# Nanobody design against Moraxella plasmid stabilization protein

The target is the plasmid stabilization protein from Moraxella: MSTHSVYGVIYTQTAQDDLEQIALFYAQTADLTVVELILGRIDSAVMTLEQMPRRCQAVQFDTKGRDIRKLSIPKTPIIAYFEIIQQTVYILKIEHGKADQRHLFEYL

Starting nanobody (VHH), numbered sequentially along the chain: QVQLQESGGGLVQAGGSLRLSCAASGHTSSIITAGWFRQAPGKEREFVGAILWKFPVSSYADSVKDRFTISRDNAKNTVYLEMNNLKPEDTAVYYCAAKDFSGYPSDDEDSYAYWGQGTQVTVSS

Here is the predicted structure of the unmutated complex.
């Protein structure tokens, strides 16, 4: 029997709060099916990190030695930032792409 | 596996109010949307409204939009349907339903994987 290396994927509390803000942002039209679509795209993309999460580029700003990587969510302006610790991917932040990336992790 | 159980149905006079509850158990973390459907005798089951499981975003069928409100109690894994200004036309069996990320984003009942047994609401004139 062969096995493939599979990573756990965990949304941190900060990432969960970010999901709520994204849901509320898209809900301004009260269109629930659009919000379902956006959340589904985020989750589908994030779950691909179970396989080969180091394929994603590291961020360009100074992270004080942490290996923080980014994943663009297809068909959205949304980016997920994550860190790999042992066999677990931790989703640290989920933001629209206009956020100032240098300040995203000052309090982490 | 998710189990859903409705409660709160009954007999009410036209113009009255009633609140239905839907308690969820099992793997509730997989739920993304909870919905309410209803079926009158001899008619097809129809969409009433839905709410996201984790966020306060809801939508409603046009026929109930200004009279019904869906809300959620996170601590109890429970969704509510508050029905106001009830009409005889609202008489039906009301069903709670839920879907996970595999569900198609639509109001169609085929997108919902989990269903309760239903609770009867009867509105008399």

All structures and binding outcomes here are computational estimates, and none has been measured.

## 1. K99L

Binder K99, in CDR3, forms a salt bridge with target E36. With leucine here, the nanobody is predicted to bind far more weakly than the starting design, which remains the baseline. No reliable pose emerges, plausibly because leucine cannot pair with the glutamate's charge.

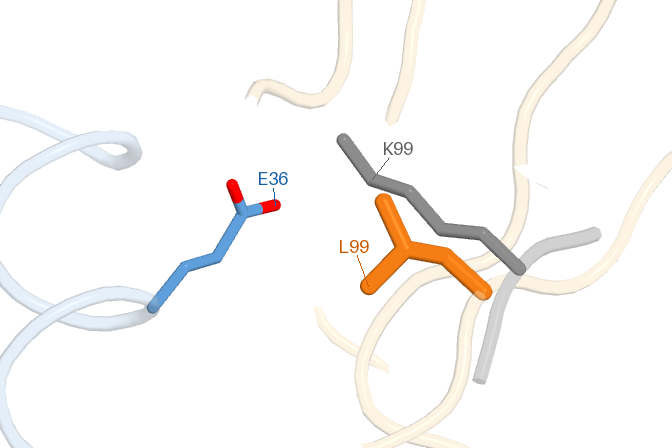
K99L beside target E36, with the old side chain gray, the new one orange and target residues blue. Dashes in these pictures mark polar contacts in a single prediction; the text counts only contacts that most of the models share.

## 2. V57T/F101Y

In CDR2, V57 rests against target A27 and L32, while CDR3's F101 covers target L39, G40 and D43. Predicted binding is much weaker, and the complex cannot be modelled with confidence. Threonine's hydroxyl may suit the nonpolar patch poorly, but the two effects are not separated.

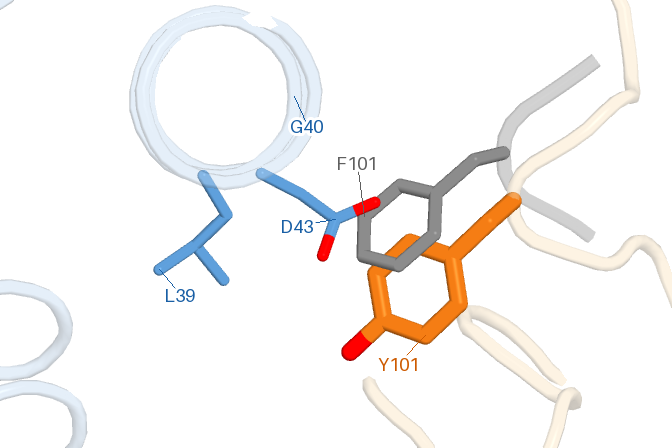
F101Y near target L39, G40 and D43, with the mutant laid onto the baseline pose.

## 3. S106A

S106 of CDR3 only grazes target T33 and E36. The mutant is predicted to bind about as tightly as the baseline and is not kept. A106 meets target L32 and makes a backbone hydrogen bond to target T33, and binder I32 reaches target E36. Binder F101 loses target G40 and D43, however, so gains and losses may cancel.

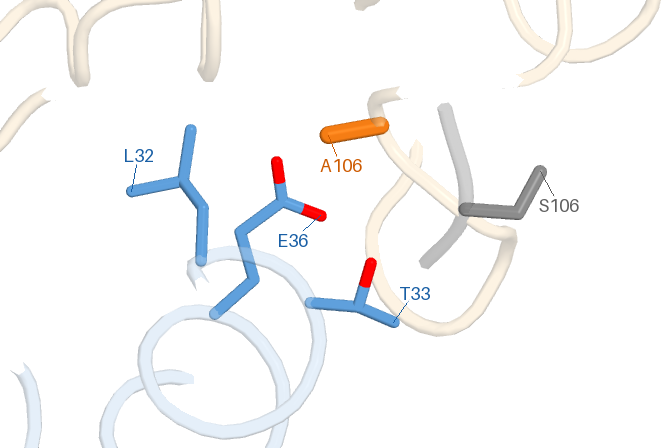
S106A near target L32, T33 and E36, with the old binder laid onto the new pose.

## 4. P56Y/P105N

P56 in CDR2 lies against target L24, and P105 in CDR3 brushes target T33 and E36. Replacing both gives a nanobody predicted to bind far more weakly, with no dependable pose. Proline restricts the backbone, so either loop could be losing a useful shape.

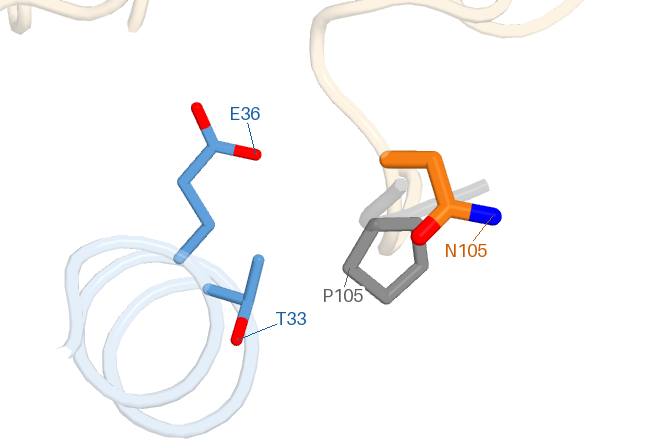
P105N with target T33 and E36.

## 5. F55K/F101Y

F55 in CDR2 sits among target L19, E20, A23 and L39; binder F101 touches target L39, G40 and D43. This pair is predicted to weaken binding greatly, and its placement is uncertain. Putting a charge on a largely hydrophobic surface is a likely cost, although F55K is not tested alone.

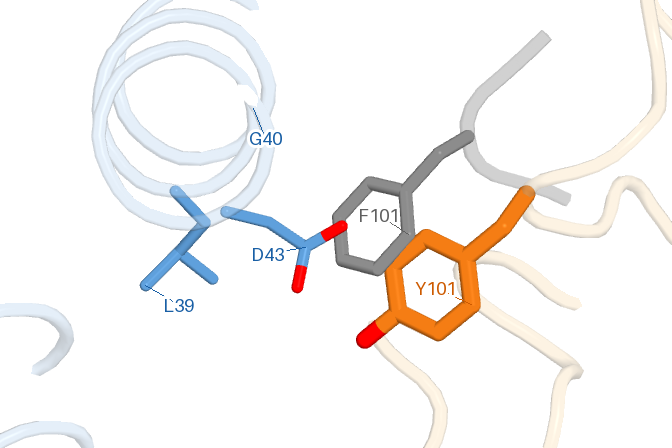
F101Y overlaid on the baseline pose, beside target L39, G40 and D43.

## 6. L52R

Binder L52, in CDR2, makes a hydrophobic contact with target L32. The arginine mutant is expected to bind much more weakly. It has no trustworthy pose, perhaps because a long, charged side chain is hard to accommodate against the target's leucine.

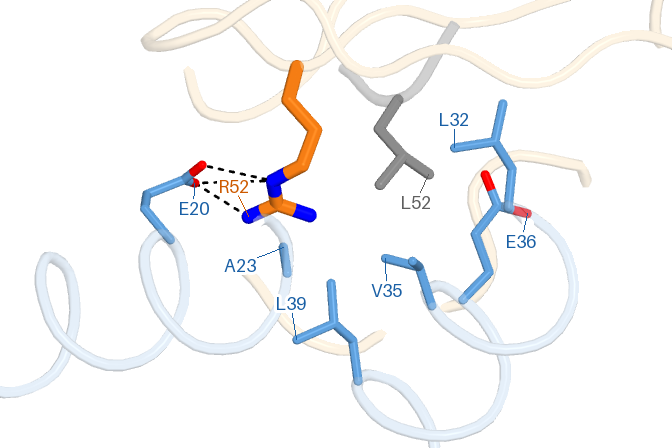
L52R among target E20, A23, L32, V35, E36 and L39.

## 7. P105S

CDR3's P105 has only marginal contact with target T33 and E36. Serine here is predicted to weaken binding and leaves the pose unresolved. Such light contacts hardly explain the loss; a shift in loop conformation is one possibility.

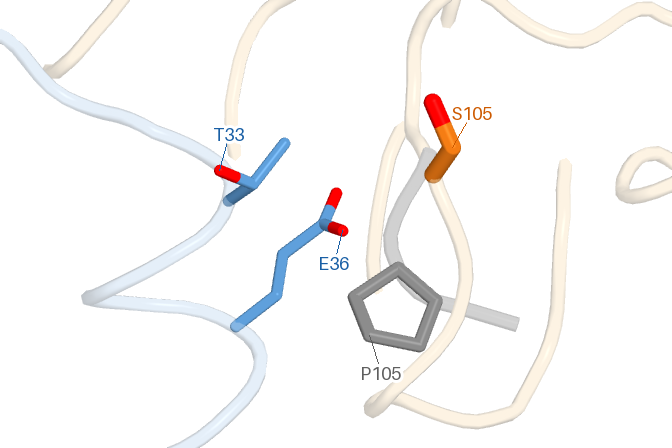
P105S placed on the baseline pose, next to target T33 and E36.

## 8. E109P

E109, further along CDR3, has no consistent contact with the target. The mutant is predicted to bind far more weakly and cannot be placed reliably. No direct contact accounts for this, but proline's ring and missing backbone NH may distort the loop.

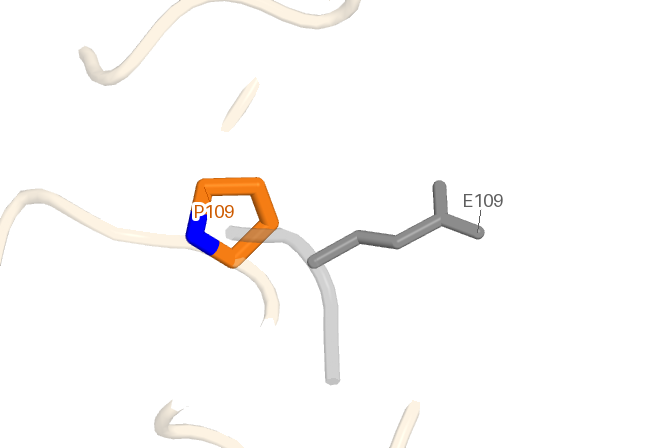
E109P, with no target residue near enough to draw.

## 9. T33S

Binder T33, in CDR1, lies against target E36 and hydrogen-bonds to it. Predicted binding is essentially unchanged, so the baseline keeps threonine. Serine preserves both interactions, and binder I32 and K99 also settle against E36. Threonine's methyl group therefore appears dispensable.

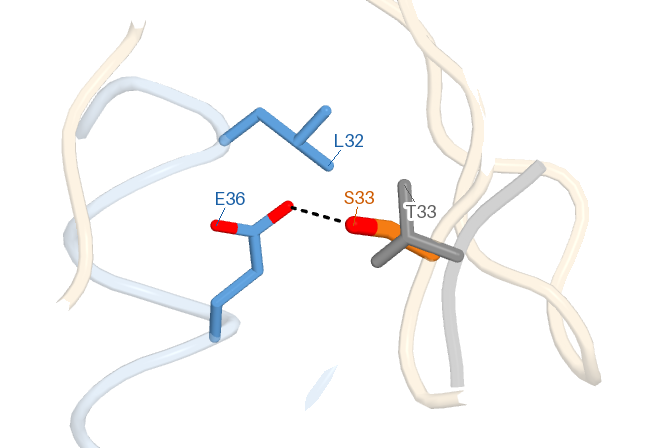
T33S beside target L32 and E36.

## 10. I32L

In the baseline, CDR1's I32 makes no lasting target contact. With leucine, the nanobody is predicted to bind more tightly, and it becomes the new baseline. Binder L32 reaches target E36 and L39, and binder K99 now presses against E36, while binder F101 loses target G40. Branching further from the backbone probably lets leucine fit against L39 and the nonpolar stem of E36.

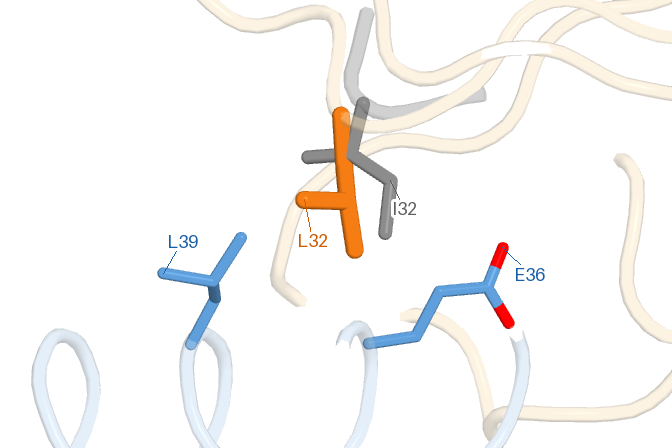
I32L with target E36 and L39.

## 11. V57L

V57 of CDR2 contacts target A27 and L32. Lengthening it gives a mutant predicted to bind far more weakly than the I32L baseline. L57 keeps both contacts and adds target V35, so lost contacts are not the explanation. The larger side chain may crowd a site that valine already fills.

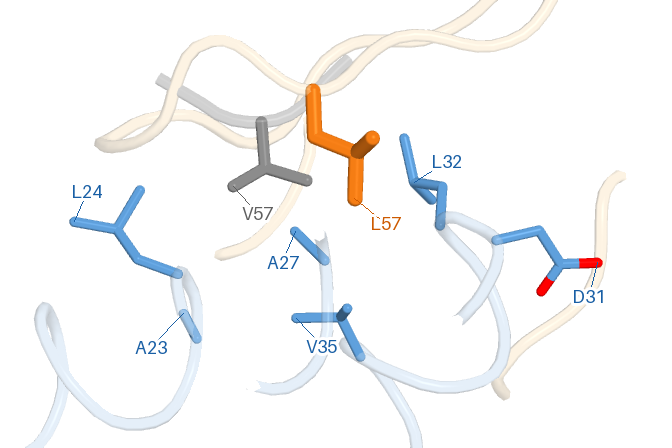
V57L among target A23, L24, A27, D31, L32 and V35.

## 12. L32N/L52I

Binder L32 leans on target E36 and L39, and binder L52 on the target's own L32. Together the mutations are predicted to weaken binding sharply, leaving no credible pose. Asparagine makes a hydrophobic contact polar, and isoleucine moves a branch toward the backbone; either could be responsible.

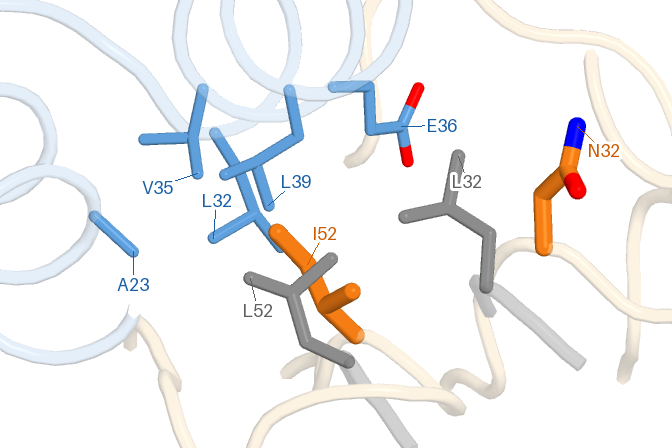
L32N/L52I near target A23, L32, V35, E36 and L39.

## 13. F55P/S106H

Binder F55 spans target L19, E20, A23 and L39, whereas binder S106 skims target T33 and E36. The double mutant is predicted to bind much more weakly. P55 touches target E20, A23 and L24 but misses L19 and L39, and H106 finds no stable partner. Losing the ring's reach to those leucines probably matters, though histidine may contribute.

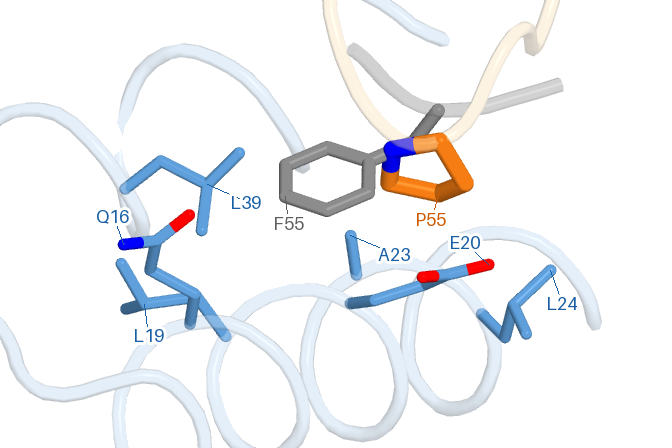
F55P with target Q16, L19, E20, A23, L24 and L39.

## 14. F101Y/D107G

In CDR3, F101 rests on target L39 and D43, and D107 lightly touches target T33. This mutant is predicted to bind more tightly, and both mutations join I32L in the baseline.

Y101 and G107 keep the same contacts, leaving the gain unexplained. Tyrosine's hydroxyl may suit the polar edge near D43, or glycine may help by relaxing the loop and removing negative charge near an acidic surface. Neither can be credited alone. The result does hint that V57T and F55K drive the losses in mutants 2 and 5, although the baseline differs.

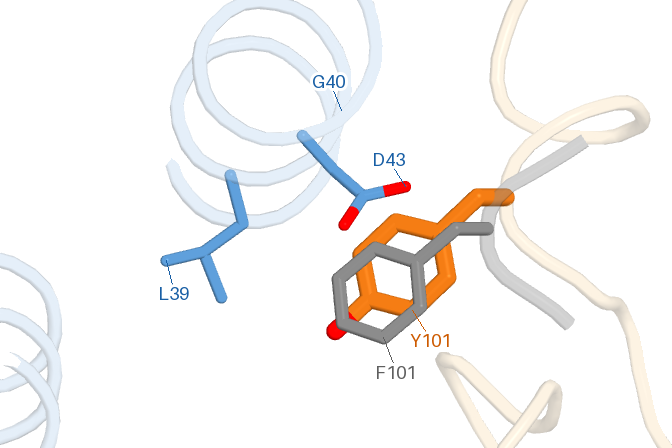
F101Y beside target L39, G40 and D43.

## 15. S106A

In the updated baseline, binder S106 has no persistent target contact. The alanine mutant is predicted to bind more weakly. A106 gains contact with target L32 and a backbone hydrogen bond to target E36, but binder K99 loses its close packing against E36. That trade may be unfavorable, and the contrast with mutant 3 suggests that a mutation's effect depends on the surrounding sequence.

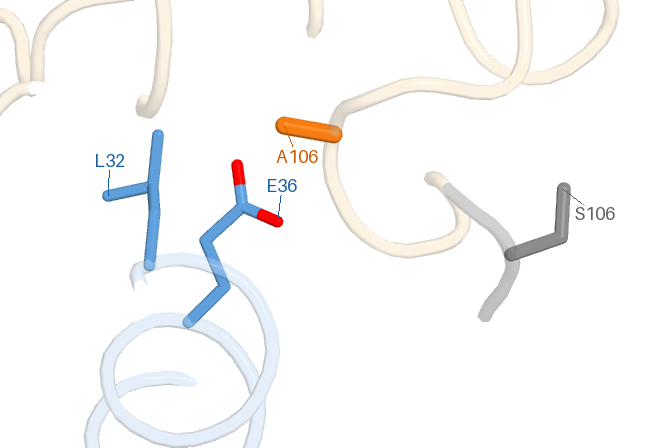
S106A near target L32 and E36, with the old binder superimposed on the new pose.

## 16. P105G/S106A

Neither of these CDR3 residues steadily engages the target in the baseline. The pair is predicted to bind about equally well and is not carried forward. Both new residues form backbone hydrogen bonds to target E36. A106 also bonds through its backbone to target T33 and touches target L32, while binder Y104 meets E36. Glycine appears to offset the cost of S106A alone, perhaps by letting the backbone approach the target.

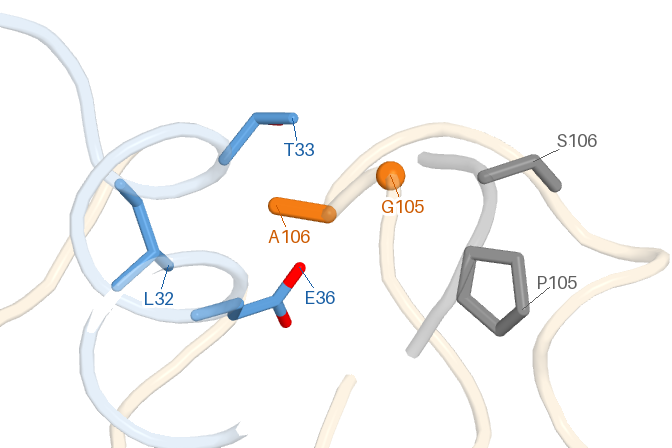
P105G/S106A near target L32, T33 and E36, with the old binder laid onto the new pose.

## 17. L32Y

Binder L32 in CDR1 sits against target E36 and L39. With tyrosine, predicted binding is far weaker, and no convincing pose is found. The rigid ring is probably too bulky for the space leucine occupies, and the baseline stands.

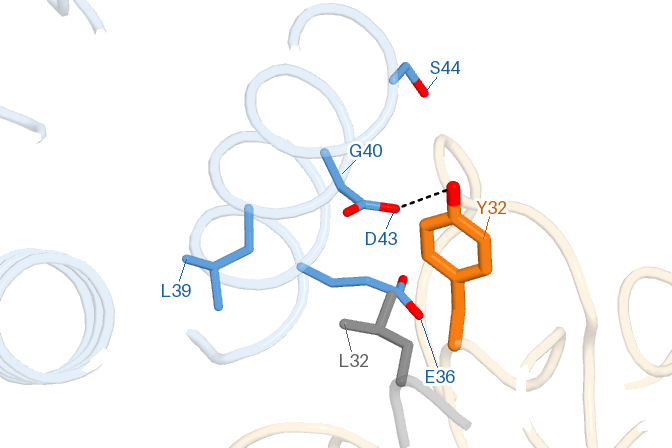
L32Y among target E36, L39, G40, D43 and S44.

## Final design

The best design, I32L/F101Y/D107G, is predicted to bind far more tightly than the starting nanobody. Its interface is modelled with moderate confidence.

Final sequence: QVQLQESGGGLVQAGGSLRLSCAASGHTSSILTAGWFRQAPGKEREFVGAILWKFPVSSYADSVKDRFTISRDNAKNTVYLEMNNLKPEDTAVYYCAAKDYSGYPSGDEDSYAYWGQGTQVTVSS

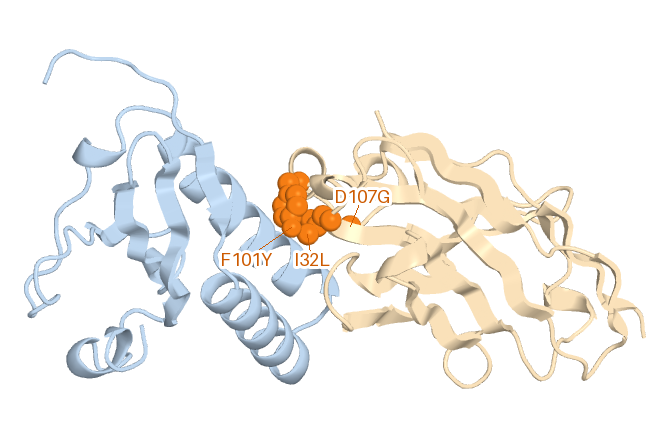
The final complex, with the target pale blue, the binder pale orange and side chains that differ from the start as orange spheres.

## What this target wants from a binder

The predictions favor closely fitting hydrophobic side chains on the target's helices, together with polar partners for target E36. In CDR2, that means aromatic F55 across target L19, E20, A23 and L39, compact V57 against target A23 and A27, and nonpolar L52 against target L32, which binder S59 also touches.

Around target E36, they favor a positive charge at binder position 99, a small hydroxyl side chain at 33 and leucine at 32. An aromatic ring at binder position 101 covers target L39 and D43, with tyrosine favored when accompanied by G107.

The predictions argue against removing the salt bridge, adding charge to the hydrophobic CDR2 contacts, enlarging binder residues 32 or 57, and placing serine at 105 or proline at 109. Extra contacts alone, as with L57 or A106, do not ensure tighter predicted binding.